Engineer: The target is large ribosomal subunit protein bL17m from Anthozoa, with this sequence: MAAIRTRPLENLLKFKPKNKEKRKVLYKKLITALVQYERIETTINRCHDLSRVASRMIDLAKEGDEETINSWITEKHLIPKVFGHLLPRYQDQVNGYTKVYKIPPRKRDMAKMGIVEFVGNNLPPLLPSDEELRNLKLQKLQEMSSKEIPHKGTPV

The starting nanobody is: QVQLVETGGGLVQAGGSLRLSCAASGRTDSISIMAWFRQAPGTEREFVALILLSGIAPYADSVKGRFVISRDNDKNMAYLQMNSLKSEDTAIYYCGAKLKGSRGPMRRVGGYAYWGQGTQVTVSS

Computed backbone of the complex, before any changes:
């Protein structure tokens, strides 16, 4: 029987704690949670590492490397979600599958915190969309126009 | 190291059905994905359907809802049930095998290491 080769996720990590096995277990939990919830909060360094892991996972899914993804995801019922829900979302793009946001430090220890998410999820947006931003600018221009000369053109 | 043999092609009237079979032999334990591609005269070989070891089965948009791929891992067989056939489905159908851990996209010819000889499917109006 030929040996199954998998690609370890720990090779993608920049921030390396002392214990390699604890680090591996941590990031398997994190990628599993990210697949399940599509948006998670953790320390900012972990968000950046997790962003790299998640992006590689999508690229592996495009190659059909189910064995490597199975070795990363601890909750096996989520494997169909990777191939059936996440992969189709990104089938026509080569990057930009995740986004990382900085958030205020955690109060108990002042740790630098972040949020990492899969782009295109069903959750409420963390930032205004380009359309929302344009609408806010239009509202402000309409308010200025009502206080100024009425024949000014419509803003863009 | 892997040999693939397609069977089940033939002539069928539009609206009819065919079932293609692909038998794998040799080092079949190295196979992760079995897929069907097709090639009409004057065109490039195009993706039709594939099936992962787990049973997850993506399809090309042109065949979704009409074709069903399945596999029997114990017998090293893949099957393509083709229903509601159209004249546009006329092509040589090729079975492909993608090796475990191999690089290359699963929806493109270049991701596949082994191919069968092909079986002709002709849909008459």
């Amino acid at each position: 029987m030929a040996a199954i080769r998998t690609r370890p996720l720990e090779n993608l990590l920049k921030f390396k704690p002392k214990n390699k096995e604890k680090r591996k277990v941590l990031y398997k939990k994190l990628i599993t949670a990210l697949v399940q919830y599509e948006r998670i909060e953790t320390t900012i360094n972990r968000c950046h590492d997790l962003s790299r892991v998640a992006s590689r996972m999508i690229d592996l899914a495009k190659e059909g490397d189910e064995e490597t993804i199975n070795s990363w995801i601890t909750e096996k019922h989520l494997i169909p979600k990777v191939f059936g829900h996440l992969l189709p979302r990104y089938q026509d793009q080569v990057n930009g599958y995740t986004k990382v946001y900085k958030i205020p430090p955690r109060k108990r220890d002042m740790a630098k915190m972040g949020i990492v998410e899969f782009v295109g999820n069903n959750l409420p947006p963390l930032l205004p969309s380009d359309e929302e931003l344009r609408n806010l600018k239009l509202q402000k221009l309409q308010e200025m126009s009502s206080k100024e000369i009425p024949h000014k053109g419509t803003p863009v | 190291q892997v040999q693939l043999v397609e069977t089940g092609g033939g002539l069928v009237q539009a609206g009819g059905s065919l079932r293609l079979s692909c038998a794998a032999s040799g080092r079949t334990d190295s196979i992760s994905i079995m897929a069907w591609f097709r090639q009409a005269p004057g065109t490039e070989r195009e993706f039709v359907a594939l099936i992962l070891l787990s049973g997850i089965a993506p399809y090309a948009d042109s065949v979704k809802g009409r074709f069903v791929i399945s596999r029997d891992n114990d017998k090293n067989m893949a099957y393509l049930q083709m229903n509601s056939l159209k004249s546009e489905d006329t092509a040589i159908y090729y079975c492909g095998a993608k090796l475990k851990g191999s690089r290359g996209p699963m929806r493109r010819v270049g991701g596949y290491a082994y191919w069968g000889q092909g079986t002709q499917v002709t849909v008459s109006s």

Analyst: All the structures here, and the effect of every change, come from computational prediction rather than measurement.

Engineer: Numbering each chain sequentially, the first change is S102Y in the binder's CDR3, where serine grazes the target's E63. Does predicted binding get worse or better?

Analyst: Worse, most likely. The tyrosine only brushes the target's A2, so it seems to add bulk without finding a surface to rest on. Serine stays.

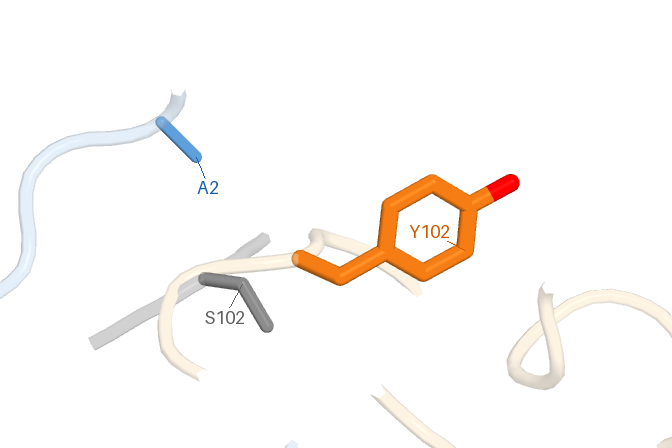
S102Y near target A2, with the old side chain gray, the new one orange and the target blue. These views use one predicted model apiece and draw its polar contacts as dashes; only those that persist from model to model count as bonds in the text.

Engineer: In CDR3, M106 makes a backbone-to-backbone hydrogen bond with target K62 and lies against E63 and G64. Is M106W a predicted improvement or a regression?

Analyst: A large regression, and the binder can no longer be placed reliably. Tryptophan has the same backbone atoms, but its rigid rings may not fit where flexible methionine does, pulling that hydrogen bond apart.

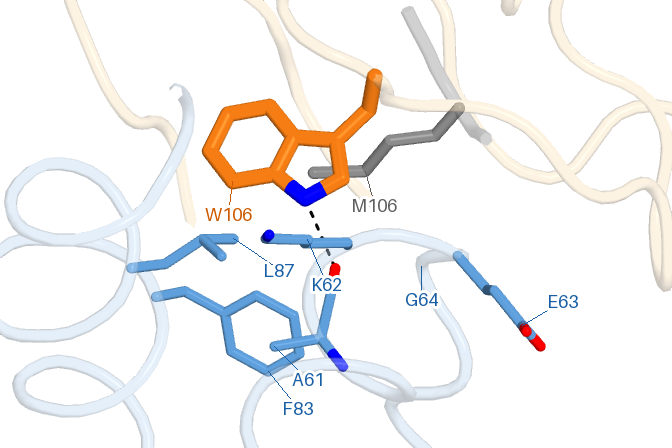
M106W among target residues A61 to G64, F83 and L87.

Engineer: Take L53N and I56L in CDR2 with G101P and R103S in CDR3. L53 skims target E66 and E67, I56 rests on P80 and F83, G101 grazes R7, and R103 sits near the similarly charged R7 and R56. Is the expected binder stronger or weaker?

Analyst: Much weaker, with no dependable pose. Reshaping a hydrophobic contact or stiffening CDR3 with proline could be responsible, but the four effects cannot be separated.

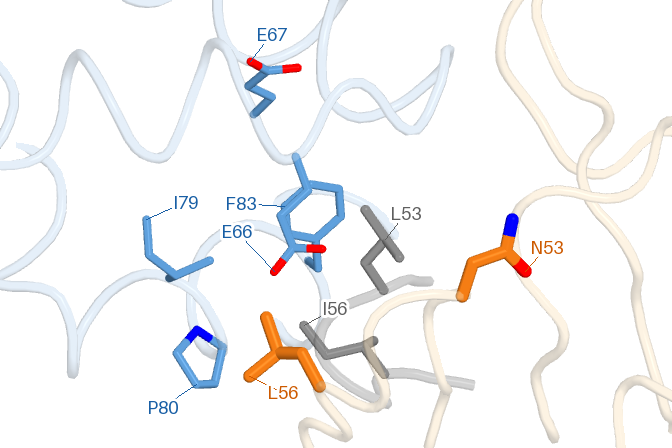
I56L and L53N with target E66, E67, I79, P80 and F83.

Engineer: P58 in CDR2 has no consistent contact with the target. Does modelled binding get worse or better with P58V?

Analyst: Better, most likely, and this variant becomes the current lead. Valine makes no consistent contact either, so contacts don't explain the gain. Removing proline's backbone constraint might help the loop settle.

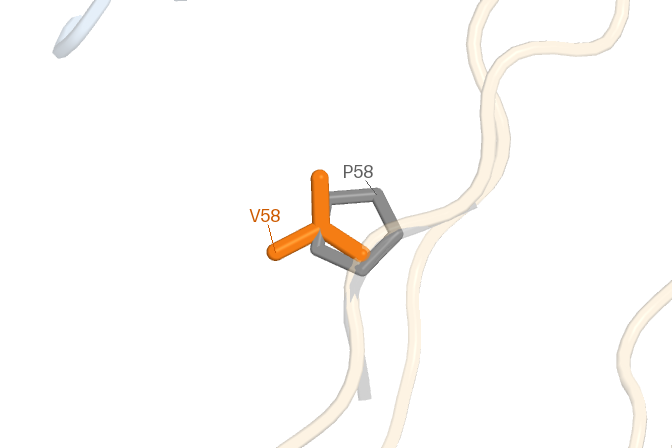
P58V, with no target residue close enough to draw.

Engineer: L52 in CDR2 nestles against target E66 and F83. Is L52R predicted to improve on the current lead or regress?

Analyst: It regresses badly, leaving no credible placement. Arginine might seem a good partner for glutamate, but this position also faces an aromatic ring, where a long, charged side chain is probably hard to bury.

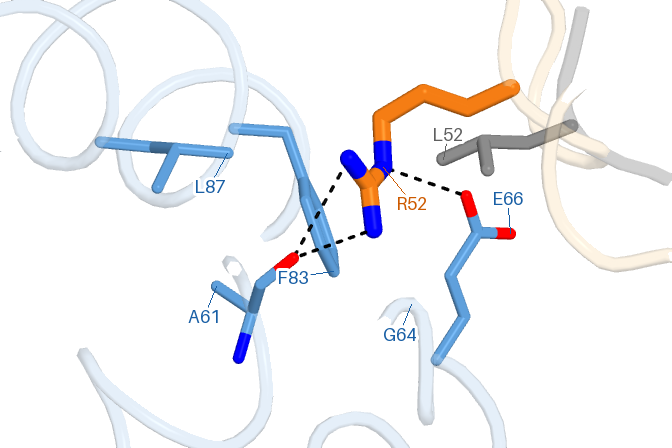
L52R with target A61, G64, E66, F83 and L87.

Engineer: Consider L52I, L53V, K98T and P105Q. Besides L52's packing, L53 grazes target E66, while in CDR3, K98 hydrogen-bonds to the backbone of target E63 and P105 skims K62 and E63. A stronger or weaker binder in the prediction?

Analyst: A far weaker one, without a trustworthy pose. Threonine is probably too short to keep lysine's hydrogen bond, and isoleucine branches differently from leucine, though neither change is isolated here.

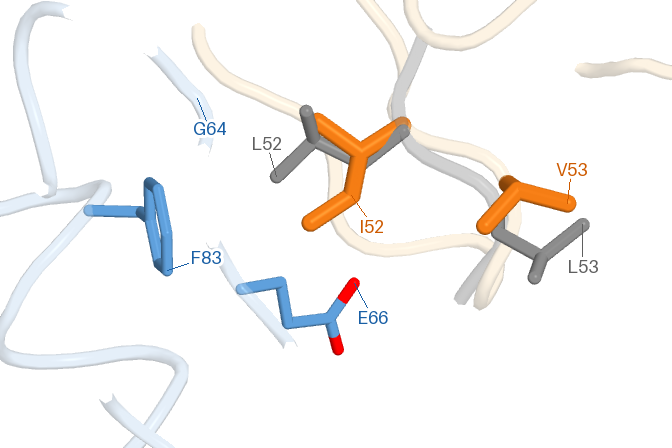
L52I and L53V beside target G64, E66 and F83.

Engineer: S54 in CDR2 hydrogen-bonds to target E66. Should we expect worse or better binding with S54F?

Analyst: Worse, most likely. Phenylalanine leans on E66, and both it and binder L53 make hydrogen bonds to that residue involving backbone. These apparently don't make up for losing a small hydroxyl side chain well suited to a glutamate.

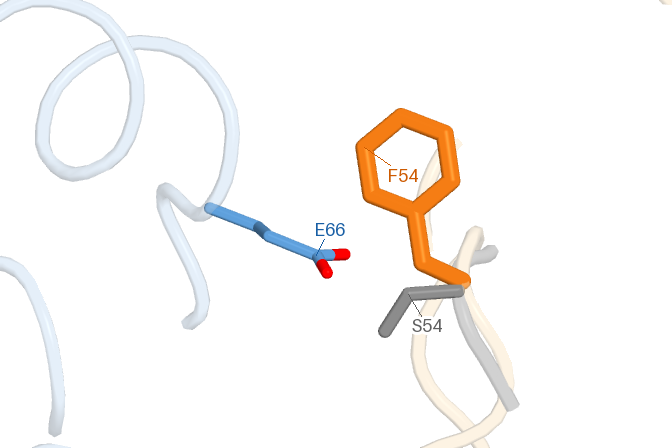
S54F beside target E66.

Engineer: Now L52G, I56V, R103N and P105D. In the current lead, L52 meets target E66 and F83, I56 covers I79, P80 and F83, R103 lies near R7, and P105 skims K62 and E63. A computed improvement or regression?

Analyst: A large regression. G52 only grazes E66, and V56 keeps just F83. N103 brushes R7 and E63, and D105 brushes K62. Binder L53 gains a backbone hydrogen bond to E66, while binder K100 loses its packing against target I4. Thinner hydrophobic contact from CDR2 is a plausible cause, though any of the four may contribute.

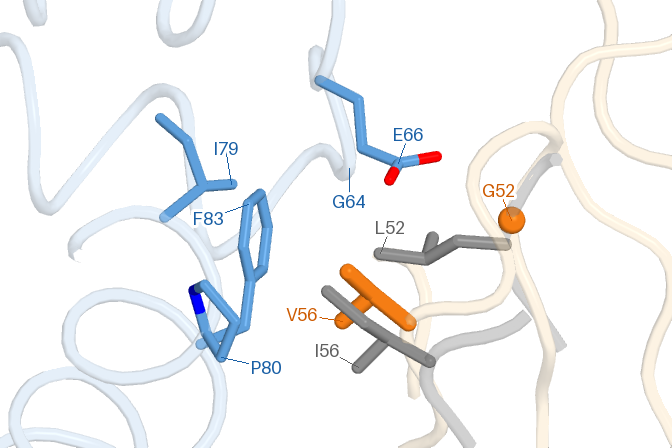
I56V and L52G with target G64, E66, I79, P80 and F83.

Engineer: What about L52Y alone, replacing the leucine against target E66 and F83? Is that modelled as stronger or weaker?

Analyst: Much weaker, and no convincing complex emerges. With arginine also faring badly, the likely lesson is that this spot fits a medium-sized aliphatic side chain and has little room for more.

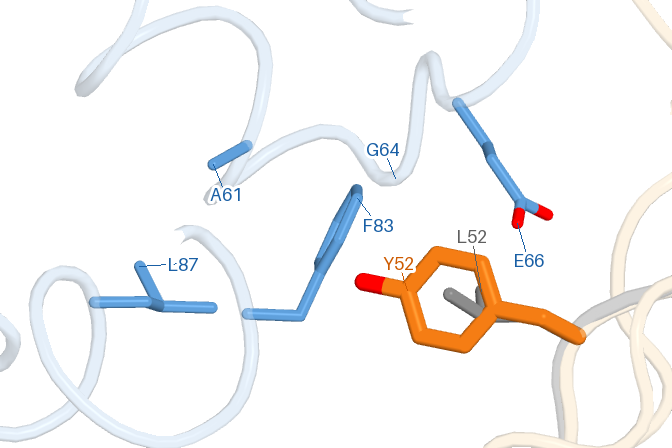
L52Y laid onto the earlier design's pose, near target A61, G64, E66, F83 and L87.

Engineer: Its neighbor L53 only grazes target E66. Does L53I make predicted binding worse or better?

Analyst: Most likely neither. Isoleucine touches E66 just as lightly, so branching seems to matter little here. The current lead keeps leucine.

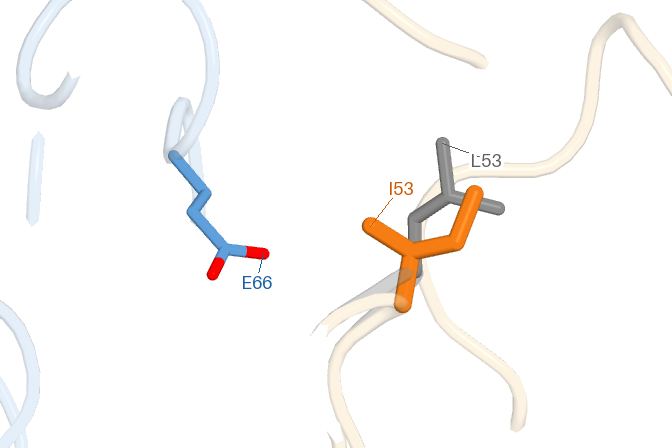
L53I beside target E66.

Engineer: S54V replaces the serine that hydrogen-bonds to target E66. Is it an expected improvement or a regression?

Analyst: A large regression. V54 and binder L53 both make backbone hydrogen bonds to E66, much as in the phenylalanine variant. Both substitutions remove the hydroxyl, and valine may fare worse because it also lacks the ring's compensating packing.

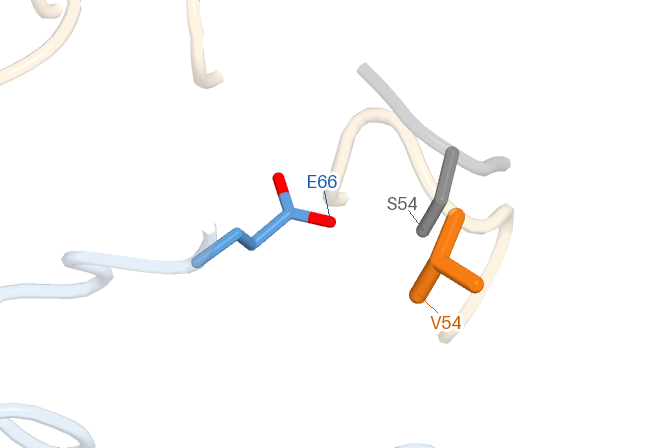
S54V beside target E66.

Engineer: G111 in CDR3 makes no lasting target contact. Is G111A predicted to be a stronger binder or a weaker one?

Analyst: Neither; it comes out about equal and isn't kept. Alanine also stays clear of the target. Binder K100 loses its contact with target I4, which suggests that contact is dispensable.

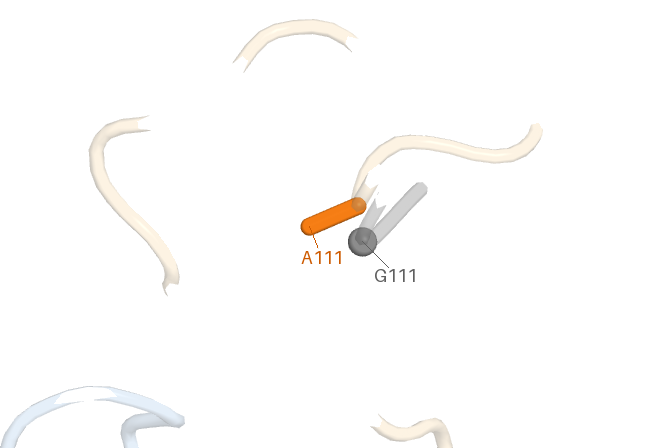
G111A, with no target residue within drawing range.

Engineer: L53Q puts a polar side chain where leucine skims target E66. Does computed binding get worse or better?

Analyst: Most likely neither, so leucine remains. Glutamine skims E66 too. Accepting both isoleucine and glutamine suggests that this side chain sits at the rim and contributes little.

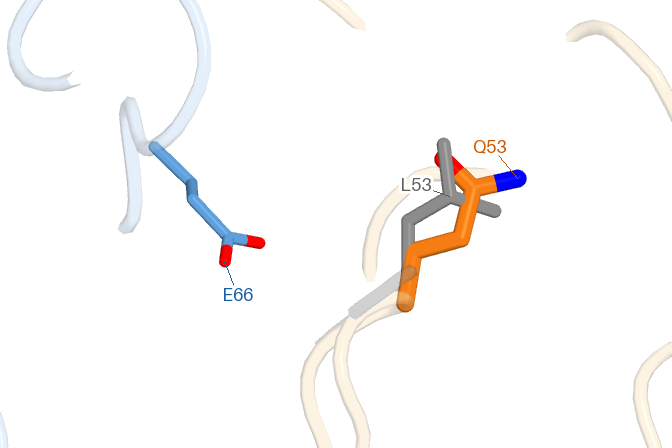
L53Q beside target E66.

Engineer: G104 in CDR3 lightly touches target E63. Is G104L a modelled improvement or a regression?

Analyst: An improvement, and it joins P58V in the current lead. Leucine still only brushes E63, so the contacts offer no explanation. Replacing a flexible glycine may steady the loop.

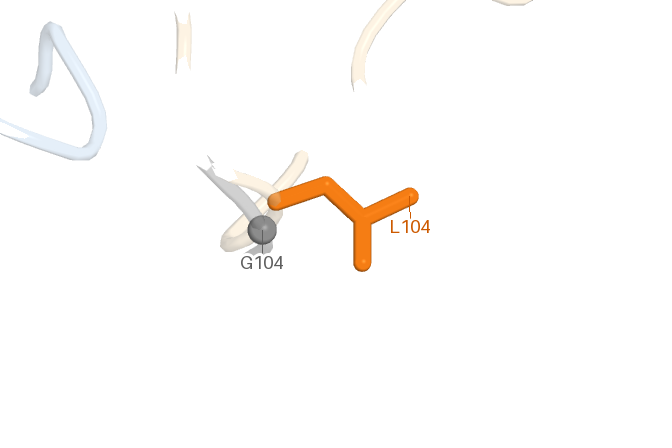
G104L, with no target residue near enough to show.

Engineer: Next along the loop, P105 grazes target K62 and E63. Do you expect P105L to bind more strongly or more weakly?

Analyst: Neither; it is predicted to bind about equally. Leucine settles against K62, whose long side chain offers some nonpolar surface, but that brings no clear benefit. The current lead is unchanged.

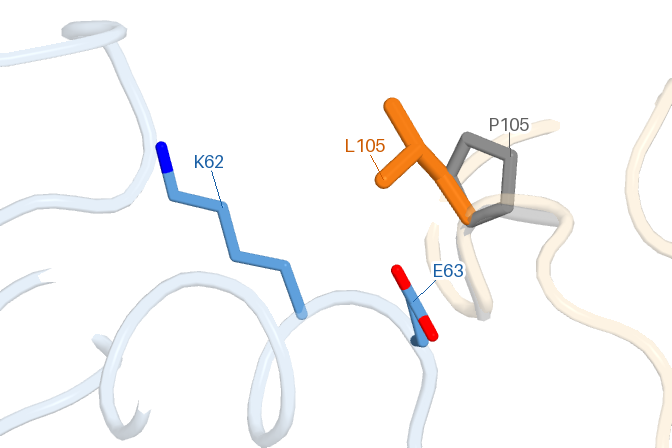
P105L beside target K62 and E63.

Engineer: Suppose P105L comes with S32G in CDR1, A57P in CDR2 and R108E in CDR3. P105 skims target K62 and E63, and the other three have no regular contact. Is predicted binding worse or better?

Analyst: Better, most likely, and all four enter the current lead. L105 again rests against K62, while the others still make no regular contact. Since P105L alone was neutral, the gain presumably needs at least one of them, perhaps through loop shape or overall charge. The contacts don't say which.

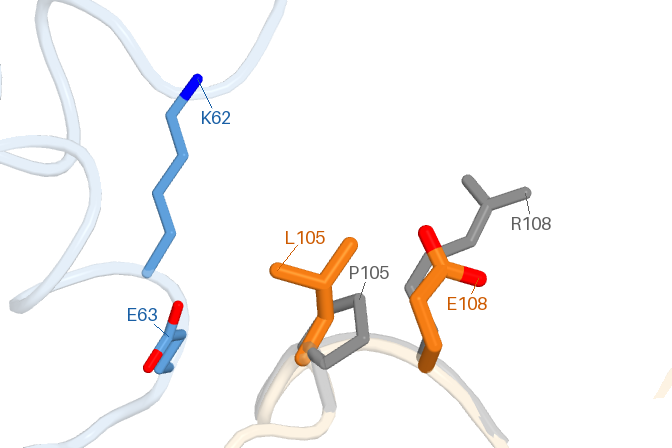
P105L and R108E, with target K62 and E63.

Engineer: Take L53R, S54N, I56V and L104Y. L53 grazes target E66, S54 hydrogen-bonds to it, I56 now rests on I79 and P80, and L104 brushes E63. A predicted improvement or regression?

Analyst: A large regression, with the binder in a different pose. R53 meets target G64 and forms a salt bridge with E67. N54 lies against G64, E66 and F83 and hydrogen-bonds to E66. V56 contacts F83 instead of I79 and P80, and Y104 has no stable contact. The new interactions look attractive, but they seem to belong to a poorer overall arrangement, and no single change can be blamed.

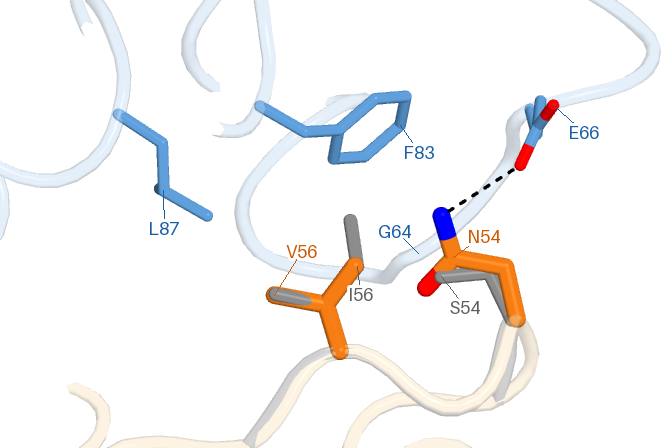
I56V and S54N, with the old binder laid onto the new pose, near target G64, E66, F83 and L87.

Engineer: How about L52W, K98Y, L105Y and R107N? L52 sits against target E66 and F83, K98 bonds to the backbone of E63, L105 rests on K62, and R107 in CDR3 lies against Q91. Is the modelled binder stronger or weaker?

Analyst: Far weaker, with no reliable placement. Tryptophan at 52 fits the earlier trouble with large residues there, although replacing the other three contact residues could also be costly.

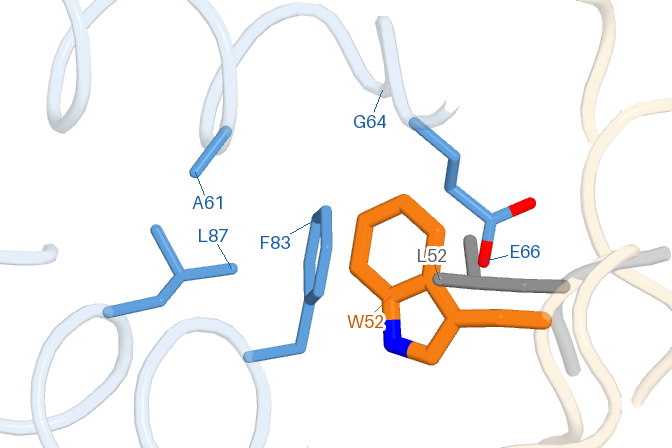
L52W with target A61, G64, E66, F83 and L87.

Engineer: Which design comes out best overall?

Analyst: The one carrying S32G, A57P, P58V, G104L, P105L and R108E. It is predicted to bind far better than the start, with a confidently modelled interface. Its sequence is: QVQLVETGGGLVQAGGSLRLSCAASGRTDSIGIMAWFRQAPGTEREFVALILLSGIPVYADSVKGRFVISRDNDKNMAYLQMNSLKSEDTAIYYCGAKLKGSRLLMREVGGYAYWGQGTQVTVSS

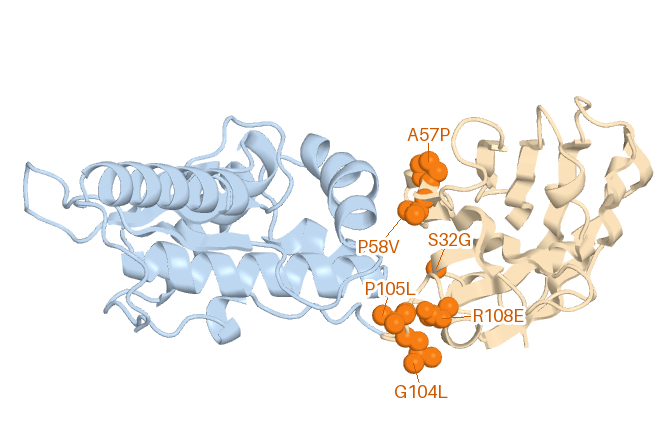
The final complex, with the target pale blue, the binder pale orange and side chains that differ from the start as orange spheres.

Engineer: What does this target want from a binder?

Analyst: The predictions favor covering a mostly helical patch made of target K62 to G64, E66, I79, P80 and F83. In CDR2, they favor leucine at 52 against E66 and F83, and a small hydrogen-bonding serine at 54 facing E66. In CDR3, they favor flexible methionine at 106, which bonds backbone to backbone with K62 and, in the best design, lies against E63, G64 and F83.

That design also keeps binder I33 on target G64, hydrophobic I56 on I79 and P80, K98 reaching the backbone of E63, R107 on Q91, and R103 against R7 despite their like charges. None of these is changed alone, so their individual importance is less certain.

The predictions argue against arginine or aromatic bulk at binder position 52, hydrophobic replacements at 54 and tryptophan at 106. Position 53 accepts isoleucine or glutamine, and 105 accepts leucine. They favor preserving the central contacts and varying nearby loop positions that touch the target little or not at all, as with valine at 58 and leucine at 104.